# Antibody substitutions against a Roadblock/LAMTOR2 domain-containing protein

The target is a Roadblock/LAMTOR2 domain-containing protein from Desulfuromonas.

Target sequence (residues cited without a prefix): MAKVSDFTKKLTALPGVGGYLLSQQGGNILAHNLQDPSYYRQWMEELLQQGAKANSTLGQHQEFRGVSLAVNDERMLLLFPVRQYSLLVVQEVQVGNEQLFQDISALIQDTVDNNN

Starting antibody Fv (heavy chain H: and light chain L:, each numbered sequentially): VH: QVQLVQSGAEVKKPGASVKVSCKASGYTFTSSFIHWVRQAPGQGLEWMGTIFPDIGQTNYAQKFQGRVSMTRDTSTSTVYMELSSLRYEDTAVYYCARRPAYSLKDPSGPSYGGLDYWGQGTLVTVSS VL: QSVLTQPASVSGSPGQSITISCTGTSSDVRYLNYLSWYQQHPGKAPKLMIYEVSKRPSGVSSRFSGSKSGNTASLTISGLQAEDEADYYCFSYLSNANQVFGGGTKLTVL

Modelled complex:
């Protein structure tokens, strides 16, 4: 509870994060700030599975960090695995944070390292 | 009809706390942020923070960290802002205001539709 | 942190157009893309006039328009009317934890 709240406060403080959804894989929604948090949940987990499969097919050792999808000129969807959780971020492209994917990846790694 | 109705004016002494309520109606309470904004007499608008009522997530302006607490009751569609350790400079009108959350179903909708509906304001006076 | 600077006052005559500026720092011009404008008459709550730089909510007169160039956003009011006399604030989203109003501009209609 407190660790999820701390992560989501840091996440939503990053420039370019418009919306987010954090859910347990195959389970409950833990946190979000969306009108319709259930809309993409099954789709999100399927895309993360397919991204991980594509990454392993590349033949080199490479850590899978997530998927970026262009939705339109204004928004991207960023998808991340977080241990047993899945994270969706709606990136507001016009804010112009070119490092957002890397910033979120670093935040996830920092949270995982400090959460035992 | 979207409506935000705030609690009445309060007079407090320095060092006390005040808790202002904001009751929402006419929309899905859990689908929007509520912002708190204050305005000291003769002064401009000052952003204090937000709450997302569905899960109670808050974000506070740095100036108010440690003194402000925002909570909600989804059963009454009401948010609360509590400001502690009151000082004379906390005398102000306190507003709640709504900002709709992003919809995944409508990606053409606004990302930040602004503070589209405001409460009537609550005067908090801090005096000896 | 970006500070939004507005002129303290502007004035115009009925029927004229006026422009109110809102200037951020040059390093943060990207955050002006989510800038909104509010009108406030004395004793009343603010009213949203423009969001996302240039979009008008339903019910706001087309006399109000917004634009951005470089690190400056502008609110333009054409065909000034007496009821346009009010205070005007810009508001910018920098991040969920850092949102800021400009200092406000008093518009006088002469």
């Amino acid at each position: 509870m407190a660790k999820v709240s701390d992560f989501t406060k840091k996440l939503t403080a990053l420039p370019g994060v418009g919306g987010y959804l954090l859910s347990q894989q195959g389970g409950n929604i833990l946190a979000h700030n969306l009108q319709d948090p259930s809309y993409y949940r099954q789709w999100m987990e399927e895309l993360l599975q397919q991204g991980a499969k594509a990454n392993s097919t590349l033949g080199q050792h490479q850590e899978f960090r997530g998927v970026s999808l262009a939705v339109n000129d204004e928004r991207m969807l960023l998808l991340f695995p977080v241990r047993q959780y899945s994270l969706l971020v709606v990136q507001e492209v016009q804010v112009g944070n070119e490092q957002l994917f890397q910033d979120i990846s670093a935040l996830i790694q920092d949270t995982v390292d400090n959460n035992n | 009809q979207v409506q935000l109705v705030q609690s009445g004016a309060e007079v407090k002494k320095p060092g006390a706390s005040v808790k202002v309520s904001c009751k929402a109606s006419g929309y899905t309470f859990t689908s929007s942020f509520i912002h708190w904004v204050r305005q000291a007499p003769g002064q401009g608008l000052e952003w204090m923070g937000t709450i997302f009522p569905d899960i109670g997530q808050t974000n506070y302006a740095q100036k108010f960290q440690g003194r402000v607490s925002m909570t909600r009751d989804t059963s009454t569609s009401t948010v609360y802002m509590e400001l502690s350790s009151l000082r004379y400079e906390d005398t102000a009108v306190y507003y709640c205001a709504r900002r709709p959350a992003y919809s995944l179903k409508d990606p053409s909708g606004p990302s930040y539709g602004g503070l589209d509906y405001w409460g009537q304001g609550t005067l908090v006076t801090v005096s000896s | 942190q970006s500070v939004l600077t507005q002129p303290a006052s502007v004035s115009g005559s009925p029927g004229q157009s006026i422009t109110i500026s809102c200037t951020g720092t040059s390093s943060d011009v990207r955050y002006l893309n989510y800038l909104s404008w509010y009108q406030q008459h004395p004793g009343k709550a603010p009213k949203l006039m423009i969001y996302e730089v240039s979009k008008r909510p339903s019910g706001v007169s087309s006399r109000f328009s917004g634009s951005k160039s470089g690190n400056t956003a502008s609110l333009t009011i054409s065909g000034l009317q007496a009821e346009d006399e009010a205070d005007y604030y810009c508001f910018s989203y920098l991040s969920n934890a850092n949102q800021v109003f400009g200092g406000g501009t008093k518009l006088t209609v002469l």

All structures and binding outcomes here are computed predictions, and none comes from an assay.

## Step 1: H:Thr58→Glu, H:Ala101→Gln, L:Arg30→Thr and L:Tyr34→Met

Engineered together into the starting design, these substitutions are predicted to loosen binding greatly. Originally, H:Thr58 grazes Lys9, H:Ala101 rests on Leu34 and bonds through its backbone to Gln35, L:Arg30 meets Val95, and L:Tyr34 hydrogen-bonds to Glu92. Methionine lacks tyrosine's hydroxyl, and glutamine may crowd alanine's space. The variant has no reliable placement, however, and no single substitution can be blamed.

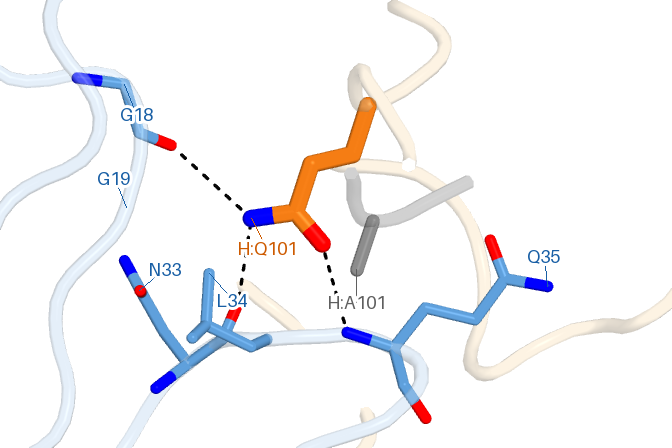
H:Ala101→Gln near Asn33, Leu34 and Gln35, with the old side chain gray, the new one orange and target residues blue. Dashes in these pictures mark polar contacts in a single prediction; a bond that most other predictions lack is treated as absent in the text.

## Step 2: H:Pro110→Asn

When H:Pro110→Asn is applied, predicted binding weakens sharply. The proline, in CDR-H3, only brushes Arg75, yet the variant's position on the target becomes uncertain. So slight a contact cannot explain the loss. The ring may instead help shape this version of the loop.

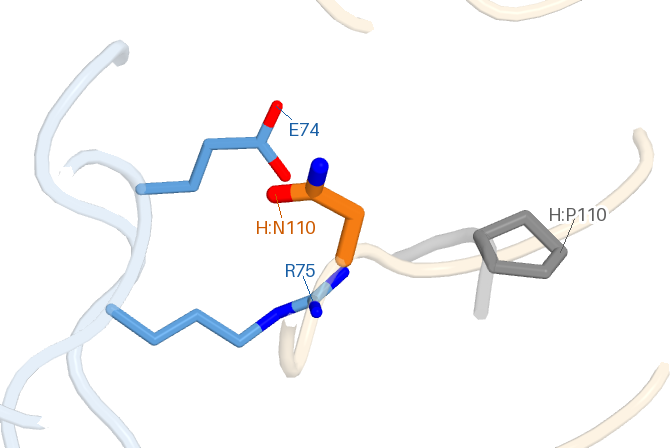
H:Pro110→Asn laid onto the earlier pose, beside Glu74 and Arg75.

## Step 3: H:Leu104→Lys

The H:Leu104→Lys variant is expected to lose much of its affinity. This CDR-H3 leucine nestles among Leu34, Asp36, Tyr39, Tyr40 and Leu88, with its backbone hydrogen-bonded to Asp36. The lysine variant finds no dependable fit, plausibly because burying a charge among mostly hydrophobic side chains is costly.

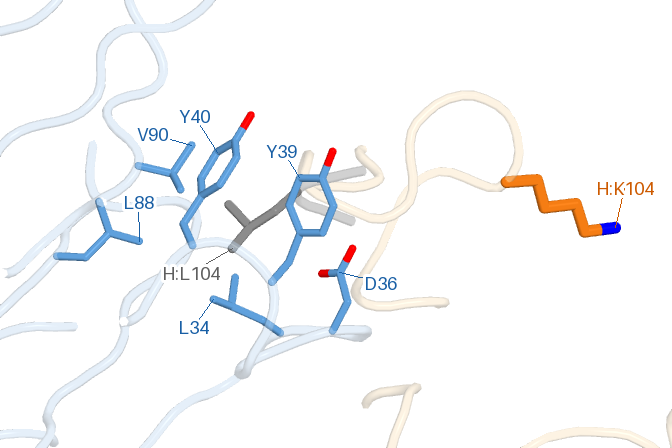
H:Leu104→Lys laid onto the earlier pose, among Leu34, Asp36, Tyr39, Tyr40 and Leu88.

## Step 4: H:Ser111→Asp

H:Ser111→Asp against the working design, still the starting sequence: about equivalent in predicted binding. This CDR-H3 serine hydrogen-bonds to both Arg75 and Glu92. Aspartate forms a salt bridge with Arg75 but brings its negative charge close to Glu92. The antibody shifts, gaining a backbone bond from H:Tyr102 to Asn33 while H:Ser103 and H:Lys105 lose their bonds to Asp36. Gains and costs apparently cancel, and serine stays.

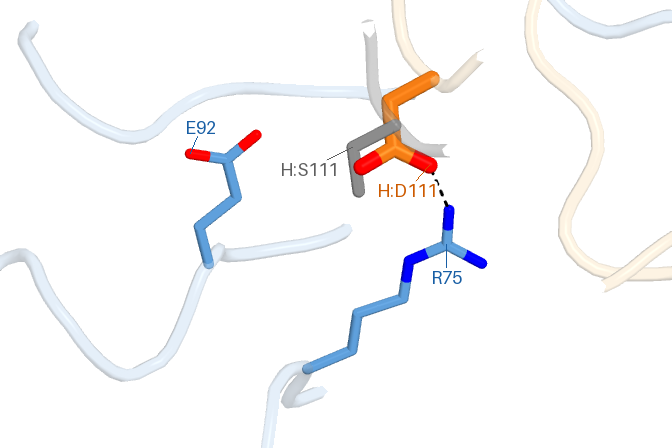
H:Ser111→Asp with Arg75 and Glu92.

## Step 5: H:Leu104→Gln

With H:Leu104→Gln, the modelled complex seems far more loosely bound, and its arrangement is unresolved. Glutamine is neutral and near leucine in size, so charge alone cannot account for this position's sensitivity. A polar amide probably makes a poor substitute for leucine against Leu34 and Leu88.

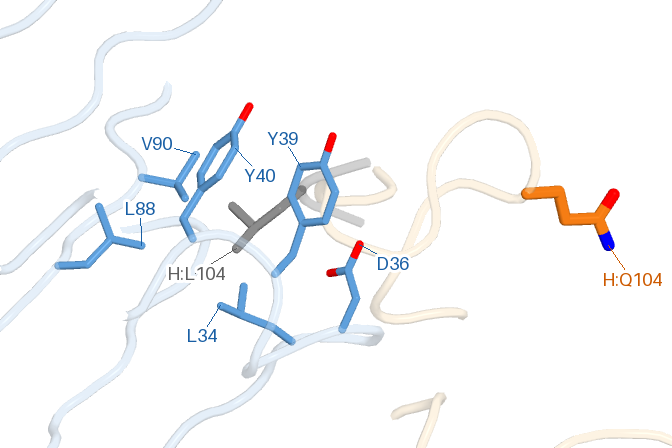
H:Leu104→Gln laid onto the earlier pose, among Leu34, Tyr39, Tyr40 and Leu88.

## Step 6: H:Leu104→Phe

Judged against the working design, the H:Leu104→Phe variant's predicted hold is far looser. Phenylalanine keeps the hydrophobic character, yet no trustworthy binding geometry emerges. The pocket appears to select for shape too, suiting a branched aliphatic group better than a broad, rigid ring.

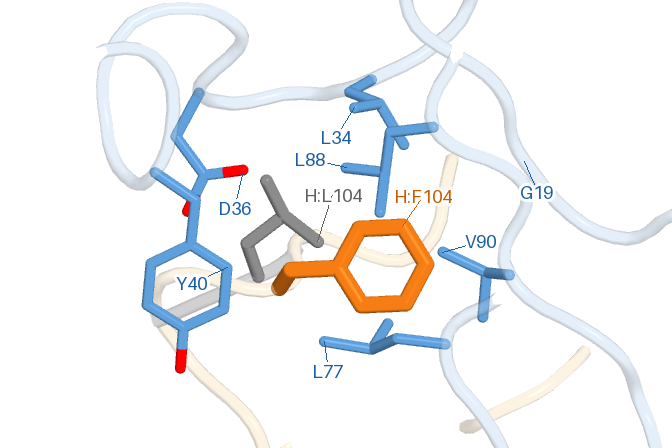
H:Leu104→Phe laid onto the earlier pose, near Leu34, Tyr40, Leu77, Leu88 and Val90.

## Step 7: H:Phe33→Leu

Engineered into the working design, H:Phe33→Leu loosens predicted binding severely. The CDR-H1 ring lies against the target's Asn33, and without it the antibody cannot be placed with confidence. Leucine may lack the flat surface needed to cover that residue or support neighbouring antibody loops.

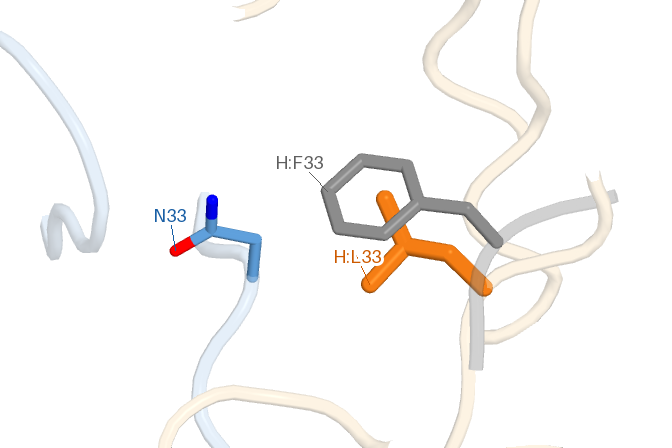
H:Phe33→Leu beside the target's Asn33.

## Step 8: H:Asp54→Ser, H:Asn59→Pro, H:Leu104→Tyr and L:Tyr93→Asp

When these substitutions are applied, computed binding weakens drastically, leaving no credible pose. Beforehand, H:Asp54 hydrogen-bonds to His32, while H:Asn59 and L:Tyr93 lightly touch Thr12. Tyrosine at H:104 may meet the same shape problem as phenylalanine, but the effects of the individual changes cannot be separated.

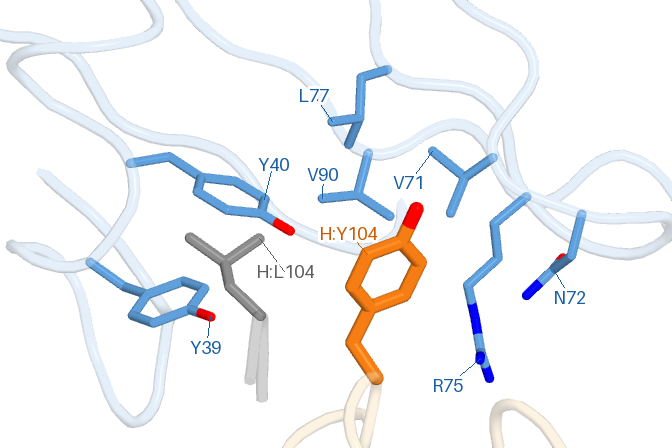
H:Leu104→Tyr laid onto the earlier pose, near Tyr39, Tyr40, Arg75, Leu77 and Val90.

## Step 9: H:Ser108→Arg

The H:Ser108→Arg variant is predicted to gain affinity, and it becomes the working design. At this CDR-H3 position, serine just reaches Arg75, whereas the longer arginine also skims Val71 and Asn72. Neighbouring H:Pro107 settles against Val71, while H:Ser111 loses its packing with Glu92. The new contacts are light, so the benefit may come partly from how the loop sits.

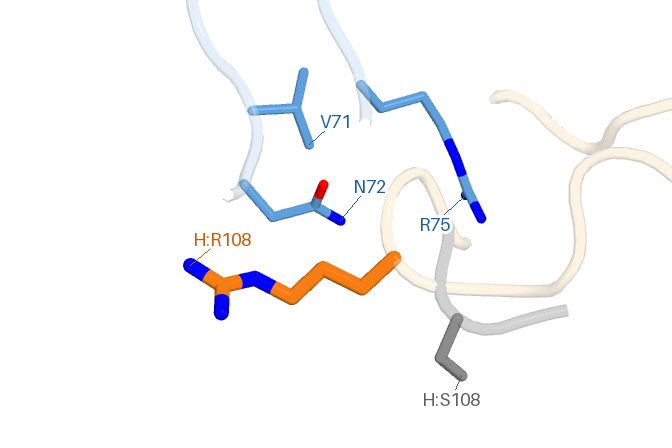
H:Ser108→Arg near Val71, Asn72 and Arg75.

## Step 10: L:Asn96→Gln

L:Asn96→Gln against the working design: roughly equivalent in modelled binding. In CDR-L3, asparagine hydrogen-bonds to the backbone of Thr12. Glutamine, one methylene longer, still leans on Thr12 but bonds to the backbone of Val17 and Gly18. H:Gln57 and H:Asn59 gain contacts with Thr8 and Thr12 respectively, while H:Tyr102 withdraws from Leu34, Arg75 and Val90. This looks like an even trade, and asparagine is retained.

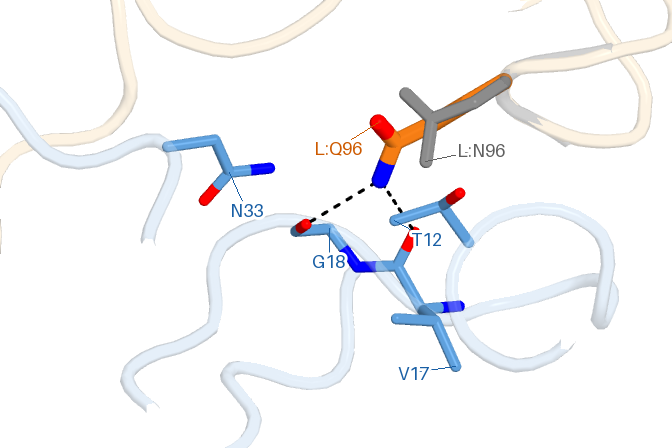
L:Asn96→Gln with Thr12, Val17, Gly18 and Asn33.

## Step 11: H:Pro110→Asn

With H:Pro110→Asn, now alongside H:Arg108, the predicted complex seems much more loosely bound. Asparagine turns proline's glancing contact with Arg75 into a hydrogen bond, but the antibody shifts. H:Tyr102 gains contact with Gly18 and Gly19, while H:Leu104 leaves Leu34 and Leu88, and H:Pro107 leaves Val71. The new contacts probably cannot repay the lost hydrophobic packing.

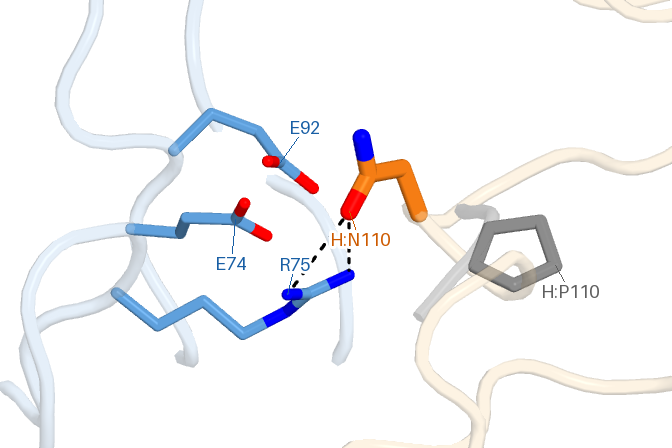
H:Pro110→Asn near Glu74, Arg75 and Glu92, with the old binder laid onto the new pose.

## Step 12: H:Phe52→Tyr

Judged against the working design, the H:Phe52→Tyr variant's computed hold is looser. Either ring at this CDR-H2 position covers His32 and Asn33, and tyrosine adds a hydrogen bond to the backbone of Leu34. Despite some gains elsewhere, H:Asp54 and H:Ile55 lose packing against His32, as does H:Ser31 against Gln35. Accommodating the hydroxyl may disturb an already close fit.

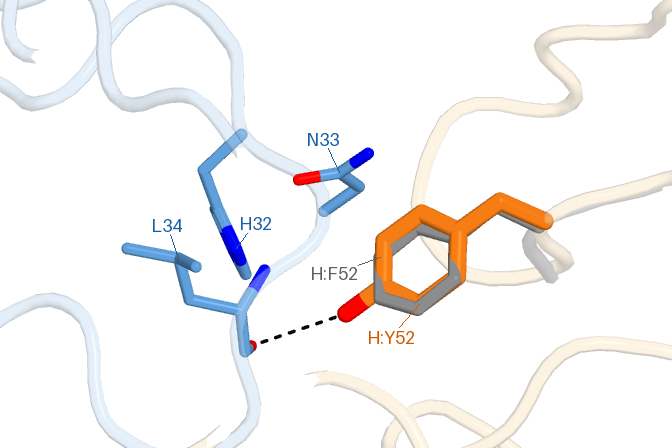
H:Phe52→Tyr beside His32, Asn33 and Leu34.

## Step 13: H:Tyr102→Glu

Engineered into the working design, H:Tyr102→Glu is expected to loosen binding substantially. This CDR-H3 tyrosine lies across Leu34, Arg75 and Val90 and pairs backbone to backbone with Gln35. Glutamate could in principle attract Arg75, but the variant yields no convincing complex. Replacing a broad ring with a charge beside hydrophobic residues is the likely cost.

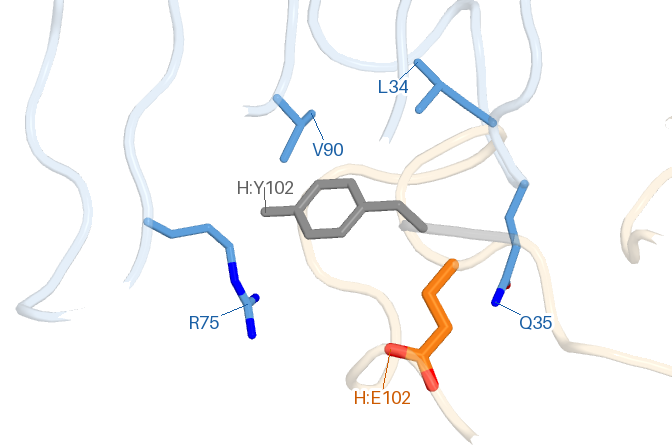
H:Tyr102→Glu laid onto the earlier pose, among Leu34, Gln35, Arg75 and Val90.

## Step 14: L:Asn33→Tyr

When L:Asn33→Tyr is applied, predicted binding strengthens, and the substitution joins H:Arg108 in the working design. This CDR-L1 asparagine hydrogen-bonds to Glu92. Tyrosine gives up that bond and lies against Gln94 and Val95, while H:Ser111 regains its packing with Glu92. This target loop seems to reward broad surface contact more than the small amide's bond.

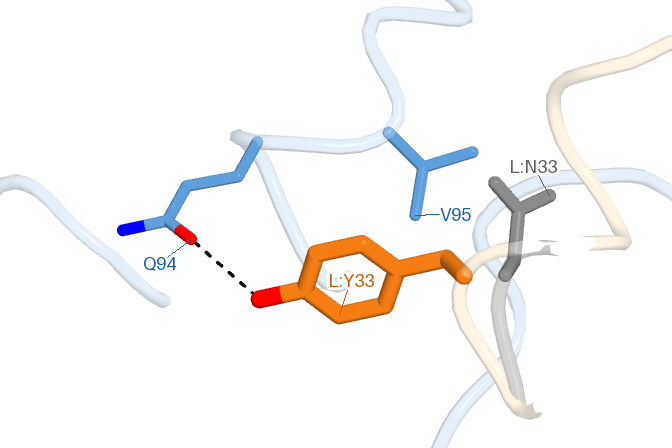
L:Asn33→Tyr beside Gln94 and Val95, with the old binder laid onto the new pose.

## Step 15: H:Pro107→Ile, H:Gly109→Asn, H:Pro110→Asn and L:Asn96→Gln

The variant carrying these substitutions is predicted to gain affinity, and all are kept. Where H:Pro107 grazes Arg75, isoleucine makes hydrophobic contact with Val90. H:Asn109 has no lasting target contact, and the backbone bond from H:Gly109 to Arg75 passes to H:Asn110. L:Gln96 keeps asparagine's contact with Thr12 and adds hydrogen bonds to Asn33 and the backbone of Thr12, Val17 and Gly18. H:Gln57 gains bonds to Thr8 and Thr12, while H:Ser111 loses its bond to Glu92.

No single substitution can take the credit. Alone, H:Pro110→Asn is strongly unfavourable and L:Asn96→Gln about neutral, which suggests that their effects depend on the accompanying changes.

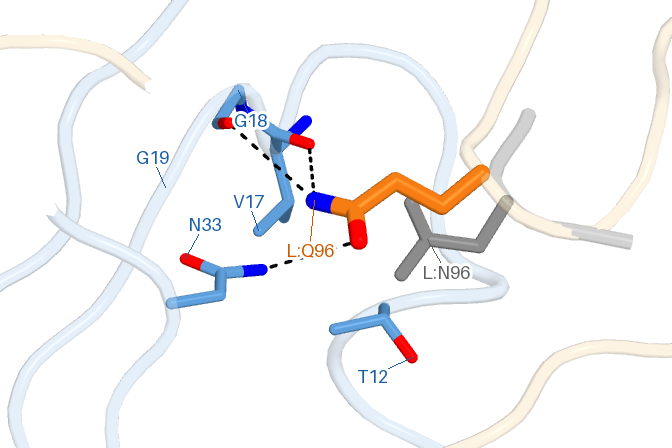
L:Asn96→Gln with Thr12, Val17, Gly18 and Asn33, with the old binder laid onto the new pose.

## The resulting design

The best design combines H:Pro107→Ile, H:Ser108→Arg, H:Gly109→Asn, H:Pro110→Asn, L:Asn33→Tyr and L:Asn96→Gln. Its interface is modelled with confidence, and its predicted binding is far better than that of the starting antibody.

Final sequence: VH: QVQLVQSGAEVKKPGASVKVSCKASGYTFTSSFIHWVRQAPGQGLEWMGTIFPDIGQTNYAQKFQGRVSMTRDTSTSTVYMELSSLRYEDTAVYYCARRPAYSLKDIRNNSYGGLDYWGQGTLVTVSS VL: QSVLTQPASVSGSPGQSITISCTGTSSDVRYLYYLSWYQQHPGKAPKLMIYEVSKRPSGVSSRFSGSKSGNTASLTISGLQAEDEADYYCFSYLSQANQVFGGGTKLTVL

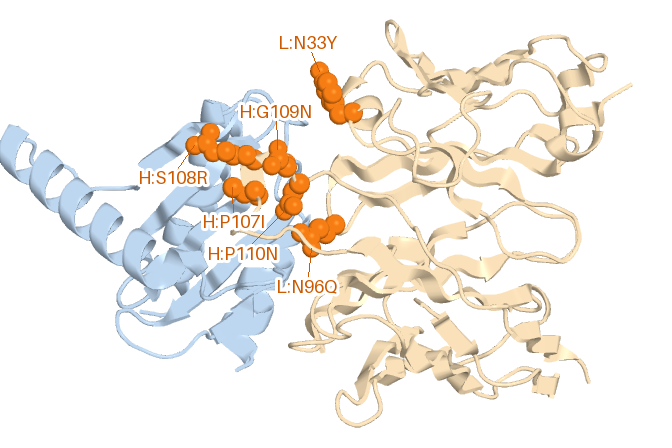
The whole final complex, with the target pale blue, the binder pale orange and side chains that differ from the start as orange spheres.

## What this target wants from a binder

The predictions favor a closely fitted core around the target's His32 to Asp36. Leucine at H:104 fills the pocket lined by Leu34, Tyr39, Tyr40 and Leu88. Phenylalanines at H:33 and H:52 cover Asn33, tyrosine at H:102 provides a broad contact, and the CDR-H3 backbone bonds to Gln35 and Asp36.

Around this core, they favor a long arginine at H:108, which in the final design reaches Val71, and an aromatic L:33 against the Gln94 loop. Hydrophobic H:Ile107 at Val90 and the amide of L:Gln96 at Val17 and Gly18 are favored as a set with H:Asn109 and H:Asn110.

They disfavor charged, polar or aromatic replacements at H:104, loss of the ring at H:33 or H:102, a hydroxyl at H:52, and H:Pro110→Asn on its own. An acid between Arg75 and Glu92 brings no net predicted benefit, and an added hydrogen bond is a poor bargain when it displaces established packing.